# Tuning a minibinder against TmoT, one round at a time

The target is the response regulator protein TmoT, or possibly one domain of it, and the binder is a 69-residue miniprotein.

Target sequence: MTSTDETVVYLVDDDAAVRDALALLIRSIGLKAKSYGDPAAFLAELKGDEIGCLVLDIRMPALSGFAVQERLAAMGCNLPIILITGHGDMAQCRRAFRAGAVDFLTKPIDETALIESLQTAIHRGREQQGMRQQINDARERMSRLTPRERSVFDLVCDGLQNKLIADRLHLSLRTVEAYRASIFEKLEVASVADLVRLRLIGNERQNLIP

Starting design: MHLTEPEAVRLLFRYFQIEHYMIKNGLGSVSEAERAEIEEAIRQISEQYPDSELVRRMIRFTQEALDAQ

The two are predicted to dock like this:
Amino acid sequence: MTSTDETVVYLVDDDAAVRDALALLIRSIGLKAKSYGDPAAFLAELKGDEIGCLVLDIRMPALSGFAVQERLAAMGCNLPIILITGHGDMAQCRRAFRAGAVDFLTKPIDETALIESLQTAIHRGREQQGMRQQINDARERMSRLTPRERSVFDLVCDGLQNKLIADRLHLSLRTVEAYRASIFEKLEVASVADLVRLRLIGNERQNLIP
Amino acid sequence: MHLTEPEAVRLLFRYFQIEHYMIKNGLGSVSEAERAEIEEAIRQISEQYPDSELVRRMIRFTQEALDAQ
């Protein structure tokens, strides 16, 4: 078992004084901070499995915080984002939350609100990591099935009886029973309910929530 | 005033944020009375945490913001 993920608060802001003061505040409450003045440097260092959150200034010269947010989504990075702006209006706020930001804060930054937002974002990130780990574990287990075993597995989970599975796949009833036994053994489960649960977890939707 | 180290850093950050924001946006500086209050807080916090790097660095940022004008 690998060690638990290390939580880091990432800071992207082109104002060096604000960036440095934020880093000190974050460290004063016992959190690690990594700061960047250049959003391109931040994006280049990401691996996509980071644990923590991102504090991100919207208005930066080369690449806006909204553009960074879009690029993170395209990379599949699920790092929770807190956006910061000197000019908070309803349109920017709606855009931020529509794109999935945890919070939207205006300058001058209220340190109490920021700390609360950090705690919320980190909690969300840890919950998402736990769910992602469950999904990955389920997918890895299902990947042990051959293509034919996967076909039988899916029909079992869909609720088809063995006779109908045999008909659908042009197999004998005894052959379907053998595939079921192999599936239970490979997946190390004891019931059809466990199979259904495993597929549900492994198929967890990555689509936008309505 | 008795503050924990994190509370001291938070207070200094608040002073920094307000002054930095005001100057950056052309809104002027804090009043002479407010400046005196901030400088007294800096003095007291510096005496309480003489060896804290976090406190020392945050004081520097706050003083630099005050001195930007």
């Amino acid at each position: 078992m690998t060690s638990t993920d290390e939580t880091v608060v990432y800071l992207v802001d082109d104002d060096a004084a604000v960036r440095d003061a934020l880093a000190l505040l974050i460290r004063s409450i016992g959190l690690k901070a990594k700061s960047y003045g250049d959003p391109a440097a931040f994006l280049a260092e990401l691996k996509g499995d980071e644990i923590g959150c991102l504090v991100l200034d919207i208005r930066m010269p080369a690449l806006s915080g909204f553009a960074v947010q879009e690029r993170l989504a395209a990379m599949g990075c699920n790092l929770p984002i807190i956006l910061i702006t000197g000019h908070g209006d309803m349109a920017q706020c709606r855009r931020a939350f529509r794109a999935g930001a945890v919070d939207f804060l205006t300058k001058p930054i209220d340190e109490t609100a920021l700390i609360e937002s950090l705690q919320t974002a980190i909690h969300r990130g840890r919950e998402q990591q736990g769910m992602r780990q469950q999904i990955n574990d389920a997918r890895e287990r299902m990947s042990r099935l051959t293509p034919r075993e996967r076909s039988v597995f899916d029909l079992v989970c869909d609720g088809l009886q063995n006779k109908l599975i045999a008909d659908r796949l042009h197999l004998s009833l005894r052959t379907v029973e053998a595939y079921r036994a192999s599936i239970f053994e490979k997946l190390e489960v004891a019931s059809v309910a466990d199979l259904v649960r495993l597929r549900l977890i492994g198929n967890e939707r990555q689509n936008l929530i309505p | 005033m008795h503050l924990t180290e994190p509370e001291a850093v938070r207070l200094l950050f608040r002073y920094f944020q307000i002054e930095h924001y005001m100057i950056k946006n052309g809104l002027g500086s804090v009043s002479e009375a407010e400046r005196a209050e901030i400088e007294e807080a800096i003095r007291q916090i510096s005496e309480q945490y003489p060896d804290s790097e976090l406190v020392r660095r945050m004081i520097r940022f706050t003083q630099e913001a005050l001195d930007a004008q």

The structures here are models, and every effect on binding comes from a computed score rather than an experiment.

The starting design meets TmoT with helices 1 and 3. On helix 1, F13 and F16 cover a greasy stretch that includes target V18, A21, L22 and L25, while Q17 and Y21 lie against the target's K107–I109 loop. Binder R14 and K24 form salt bridges with target E111 and D15, respectively. Helix 3 sets L54, R57, M58 and F61 around target L24.

Each round mutates the incumbent, the best design so far, and is judged against it.

## Round 1: M22->L

What happens when M22, on binder helix 1, becomes leucine? The methionine has no consistent contact with TmoT.

Result: The mutation is predicted to be beneficial, and joins the incumbent. Leucine makes no lasting contact either, so the interface offers no explanation. It may steady the binder's own helix.

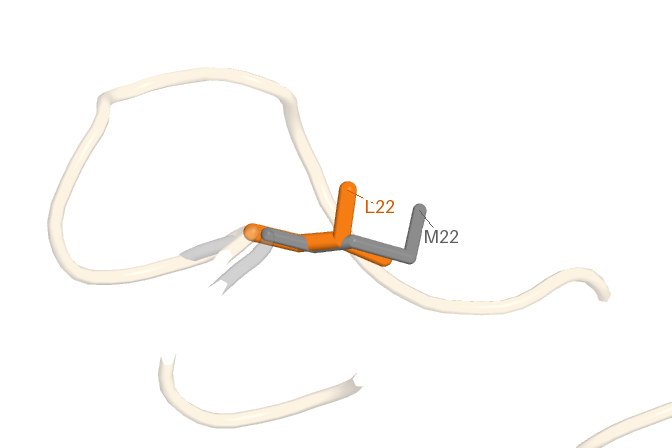
M22->L has no target residue near enough to draw; close-ups show the old side chain in gray, the new in orange and target residues in blue. Dashes in these pictures mark polar contacts in a single prediction; the description keeps to bonds found in a majority of the models.

## Round 2: Y21->F

Does binder Y21, which rests on target K107 and P108, need its hydroxyl?

Result: The change is predicted to be neutral, so tyrosine stays. Phenylalanine touches the same residues, suggesting that the ring does the work.

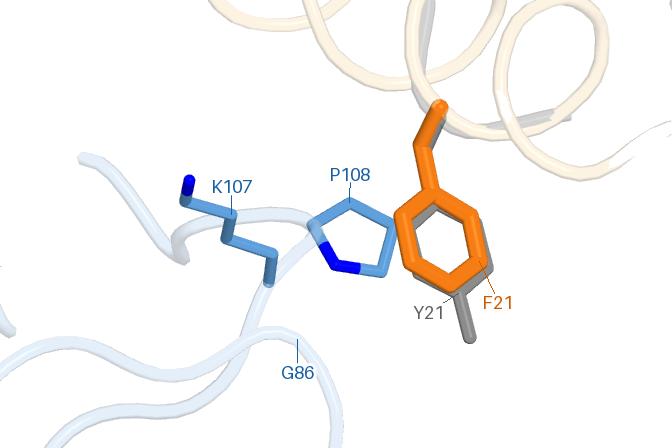
Y21->F beside target G86, K107 and P108.

## Round 3: Q17->L

How does leucine fare in place of binder Q17, which leans on target I109 and hydrogen-bonds to its backbone?

Result: Predicted affinity falls, and glutamine is kept. Leucine still touches I109 but cannot form the hydrogen bond, and binder F13 loses its contact with I109. The shorter, branched side chain may fit this loop less well.

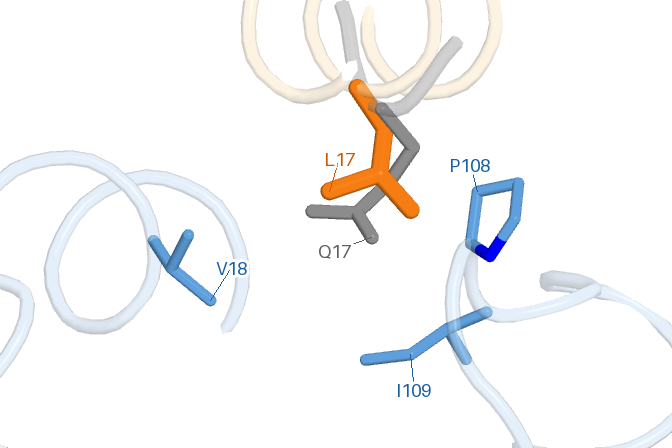
Q17->L with target V18, P108 and I109.

## Round 4: R10->K + L54->V

What do two conservative swaps do together? Binder R10 lies across target L25, E111 and I115, while L54, on helix 3, touches target L24, R27 and S28.

Result: The pair ranks far lower and is dropped. Lysine gives up L25, and valine reaches only L24. Binder M58 picks up L25, but F13 loses I109. Both replacements are smaller and probably cover less of the target, though their effects cannot be separated.

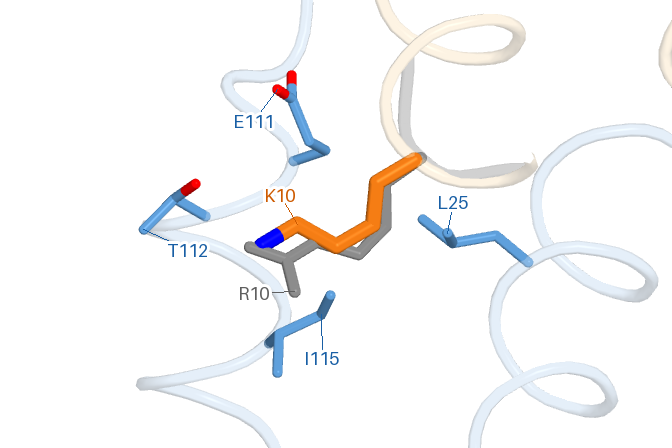
R10->K among target L25, E111, T112 and I115.

## Round 5: V9->N + K24->N

What if both ends of helix 1's binding face become asparagine? Binder V9 sits against target L25 and S28, and K24 pairs with target D15 while lying near the positively charged K107.

Result: Predicted affinity falls sharply, and the incumbent stands. The variant cannot be placed on TmoT with confidence, so its contacts are unknown. Losing a hydrophobic contact, a salt bridge or both could be responsible.

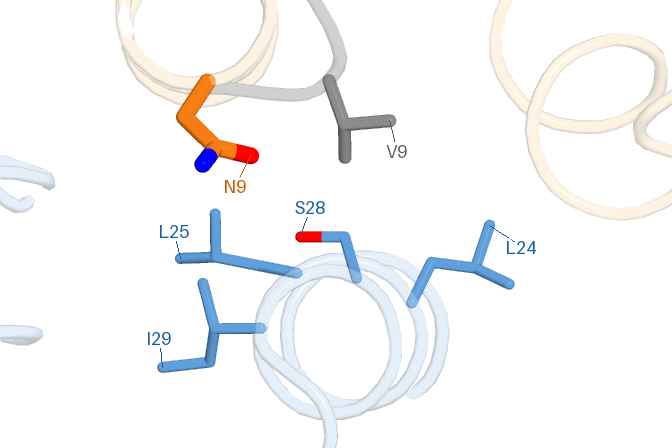
V9->N, overlaid on the earlier design's pose, with target L24, L25, S28 and I29.

## Round 6: Y15->A + R57->G

What comes of trimming two large side chains? Binder Y15, on helix 1, has no regular target contact. R57, on helix 3, touches target L24 and sits close to another positive charge, target R27.

Result: The pair is predicted to improve binding, and both mutations carry forward. The alanine stays clear of TmoT, and the glycine only grazes L24. Relief of repulsion from R27 is plausible, but neither mutation is tested alone, so neither can claim the gain.

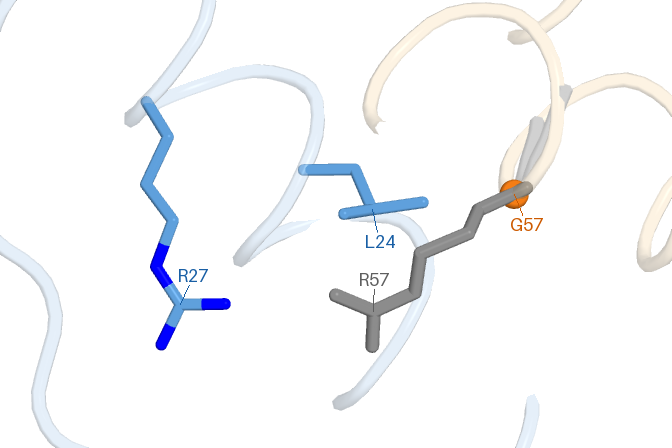
R57->G next to target L24 and R27.

## Round 7: Q17->A

Can a lone methyl group stand in for binder Q17, with its packing and backbone hydrogen bond at target I109?

Result: Alanine is inferior by the score and is set aside. It merely brushes target P108 and I109, and binder L54 loses touch with target L24. Alanine is probably too short to engage the loop.

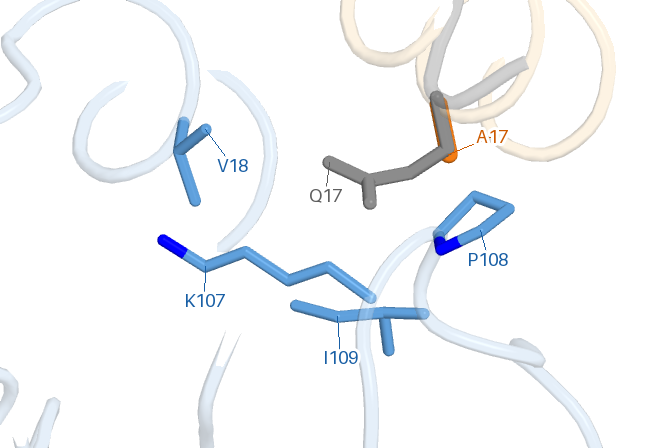
Q17->A facing target V18, K107, P108 and I109.

## Round 8: F13->Y + F16->W

How does the center of the interface respond to larger rings? Binder F13 nestles among target A21, L22, L25, I109 and E111, and F16 covers target A17, V18 and A21.

Result: The combination is predicted to be deleterious, so both phenylalanines remain. Tryptophan keeps the same partners. Tyrosine trades packing on I109 for a hydrogen bond to its backbone, and binder Q17 also stops packing there. Crowding is possible, but either ring could be the cause.

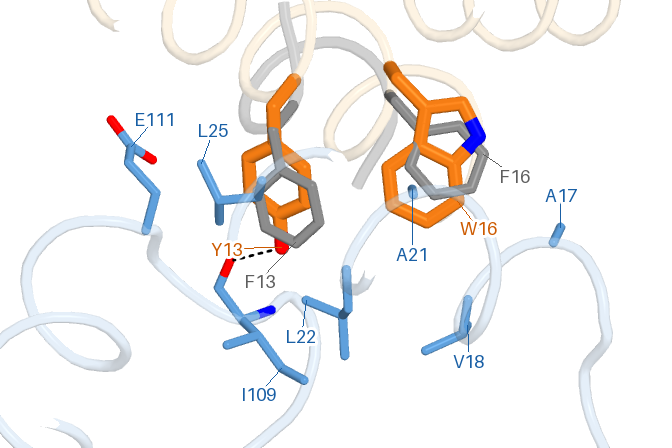
F13->Y + F16->W against target A17, V18, A21, L22, L25, I109 and E111.

## Round 9: F13->Y

What does tyrosine do by itself at binder F13, amid target A21, L22, L25, I109 and E111?

Result: It ranks lower and is not adopted. The ring again loses its packing on I109, now with no hydrogen bond in return. Binder Q17 gains target P108, while L54 loses target L24. A hydroxyl seems ill suited to this largely nonpolar pocket. That could account for round 8, leaving the tryptophan's effect unknown.

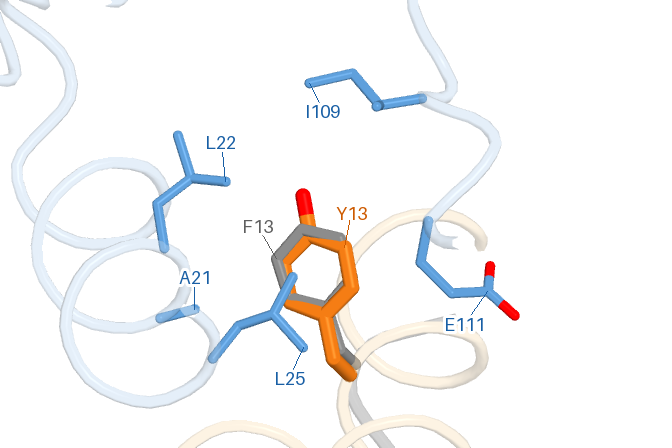
F13->Y surrounded by target A21, L22, L25, I109 and E111.

## Round 10: R10->E

What follows from reversing the charge of binder R10, which spans target L25, E111 and I115?

Result: The mutation is predicted to impair binding severely, and arginine stays. Glutamate touches the same residues, binder Q17 gains target P108, and F13 loses I109. An acid beside target E111 is probably repelled. Charge may not be everything, since the lysine variant in round 4 also ranks far lower, albeit with a second mutation.

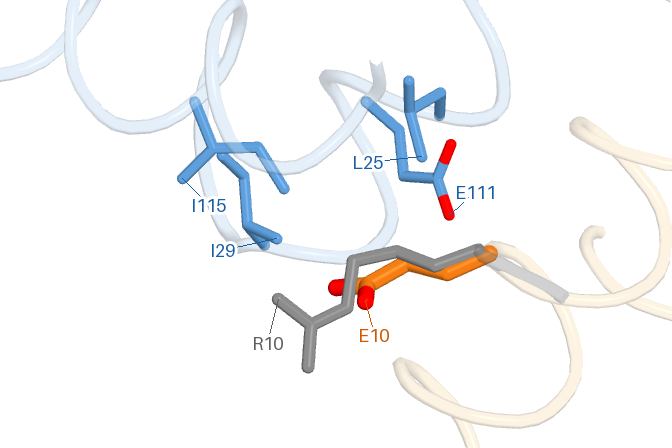
R10->E near target L25, I29, E111 and I115.

## Round 11: Y21->D

How does aspartate compare with binder Y21, whose ring lies on target K107 and P108?

Result: Predicted affinity drops, leaving the incumbent unchanged. Aspartate keeps P108, which binder Q17 now also touches, but loses K107 and forms no salt bridge with it. Together with round 2, this suggests that the loop prefers a broad ring to a short acid.

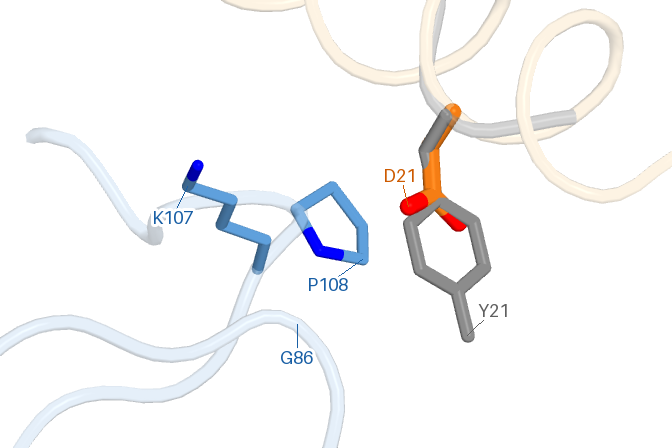
Y21->D alongside target G86, K107 and P108.

## Round 12: F61->L

What happens if binder F61, on helix 3 against target D20, A21 and L24, becomes leucine?

Result: Leucine is superior by the score and enters the incumbent. It keeps D20 and A21 and exchanges L24 for target A17. A smaller, still hydrophobic side chain may settle more comfortably against this alanine-rich stretch of helix.

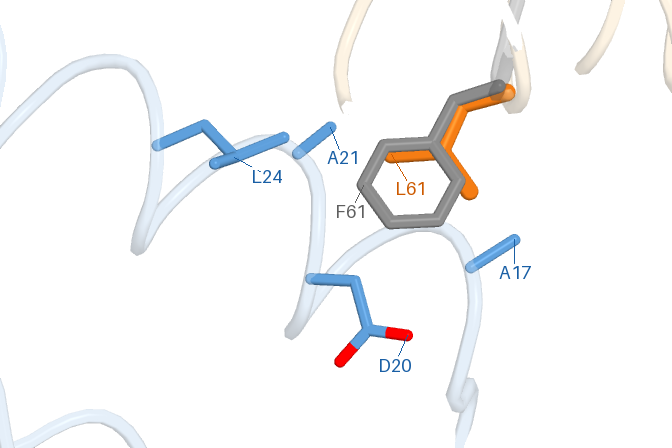
F61->L with target A17, D20, A21 and L24.

## Round 13: Q17->M

What does methionine do at binder Q17, which now touches target P108 and I109 and hydrogen-bonds to the I109 backbone?

Result: Predicted affinity is essentially unchanged, and glutamine is retained. Methionine packs against both residues without the hydrogen bond, so that bond appears dispensable. Unlike leucine and alanine, it shares glutamine's long, slender reach.

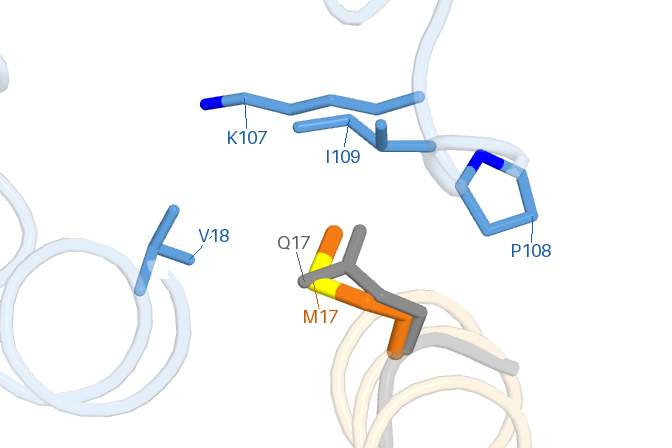
Q17->M beside target V18, K107, P108 and I109.

## Round 14: Q17->E + L61->R

What if two interface positions take on charges? Binder Q17 holds target P108 and I109, including the backbone hydrogen bond, and L61 lies on target A17, D20 and A21.

Result: The pair is predicted to be strongly deleterious and is discarded. The binder shifts position, neither new residue keeps a stable target contact, and binder K24 moves away from target K107. A charge at either site could be disrupting the original fit.

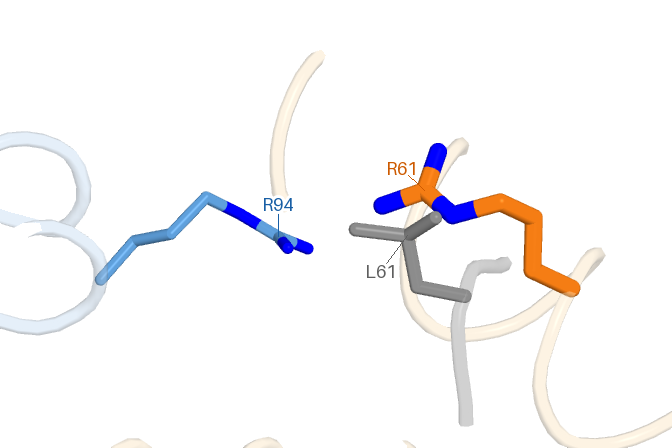
L61->R near target R94, with the old binder overlaid on the new pose.

## Round 15: Q17->E

How does glutamate alone fare at binder Q17, against target P108 and I109?

Result: It ranks about level, so the incumbent stays. Glutamate preserves the packing and the backbone hydrogen bond, although binder L61 loses target A17. This points to L61->R, alone or in combination, as the trouble in round 14. Arginine is probably too long and polar for that spot.

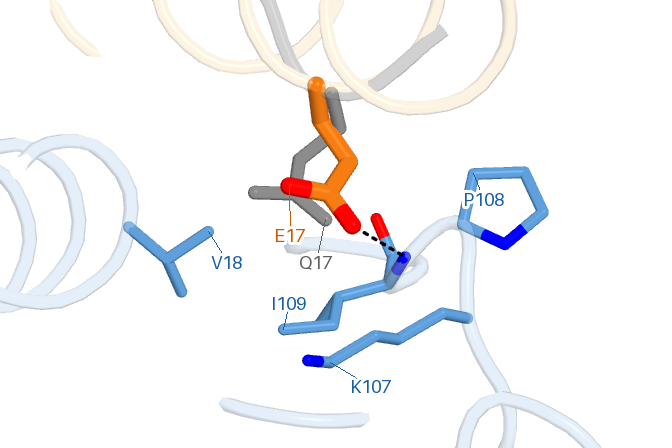
Q17->E with target V18, K107, P108 and I109.

## The final design

The best design comes from round 12 and carries Y15->A + M22->L + R57->G + F61->L. It ranks far higher than the start, and its interface is predicted with confidence.

Final design: MHLTEPEAVRLLFRAFQIEHYLIKNGLGSVSEAERAEIEEAIRQISEQYPDSELVRGMIRLTQEALDAQ

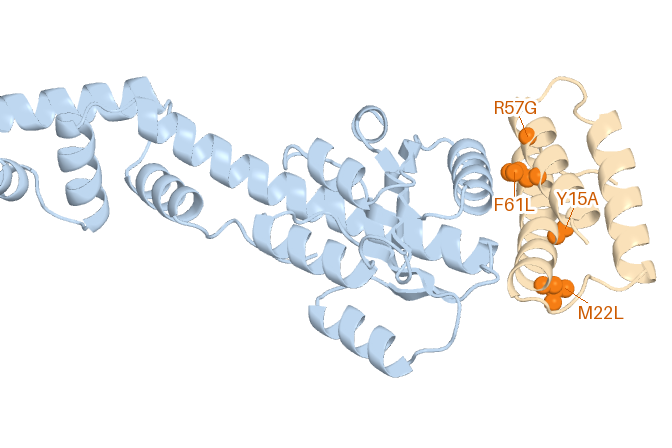
The final complex, with TmoT in pale blue, the binder in pale orange and side chains that differ from the start as orange spheres.

## What TmoT wants from a binder

The predictions favor a hydrophobic center, with binder F13 among target A21, L22, L25 and I109, flanked by F16 and M58. They prefer phenylalanine to tyrosine at 13, and leucine to phenylalanine at 61. Along the target's K107–I109 loop, they favor an aromatic ring at binder 21 and a long, slender side chain at 17, where glutamine, methionine and glutamate perform alike.

Around that center, the models keep binder R10 and R14 by target E111, and H20 and K24 by target D15. R14 and H20 are never varied, and the case for K24, V9 and L54 rests on paired mutations. Leucine at binder 22 is favored for unclear reasons, as is alanine at 15 together with glycine at 57, which removes a positive charge near target R27.

The predictions argue against an acid at binder 10, aspartate at 21, alanine or leucine at 17 and, probably, arginine at 61.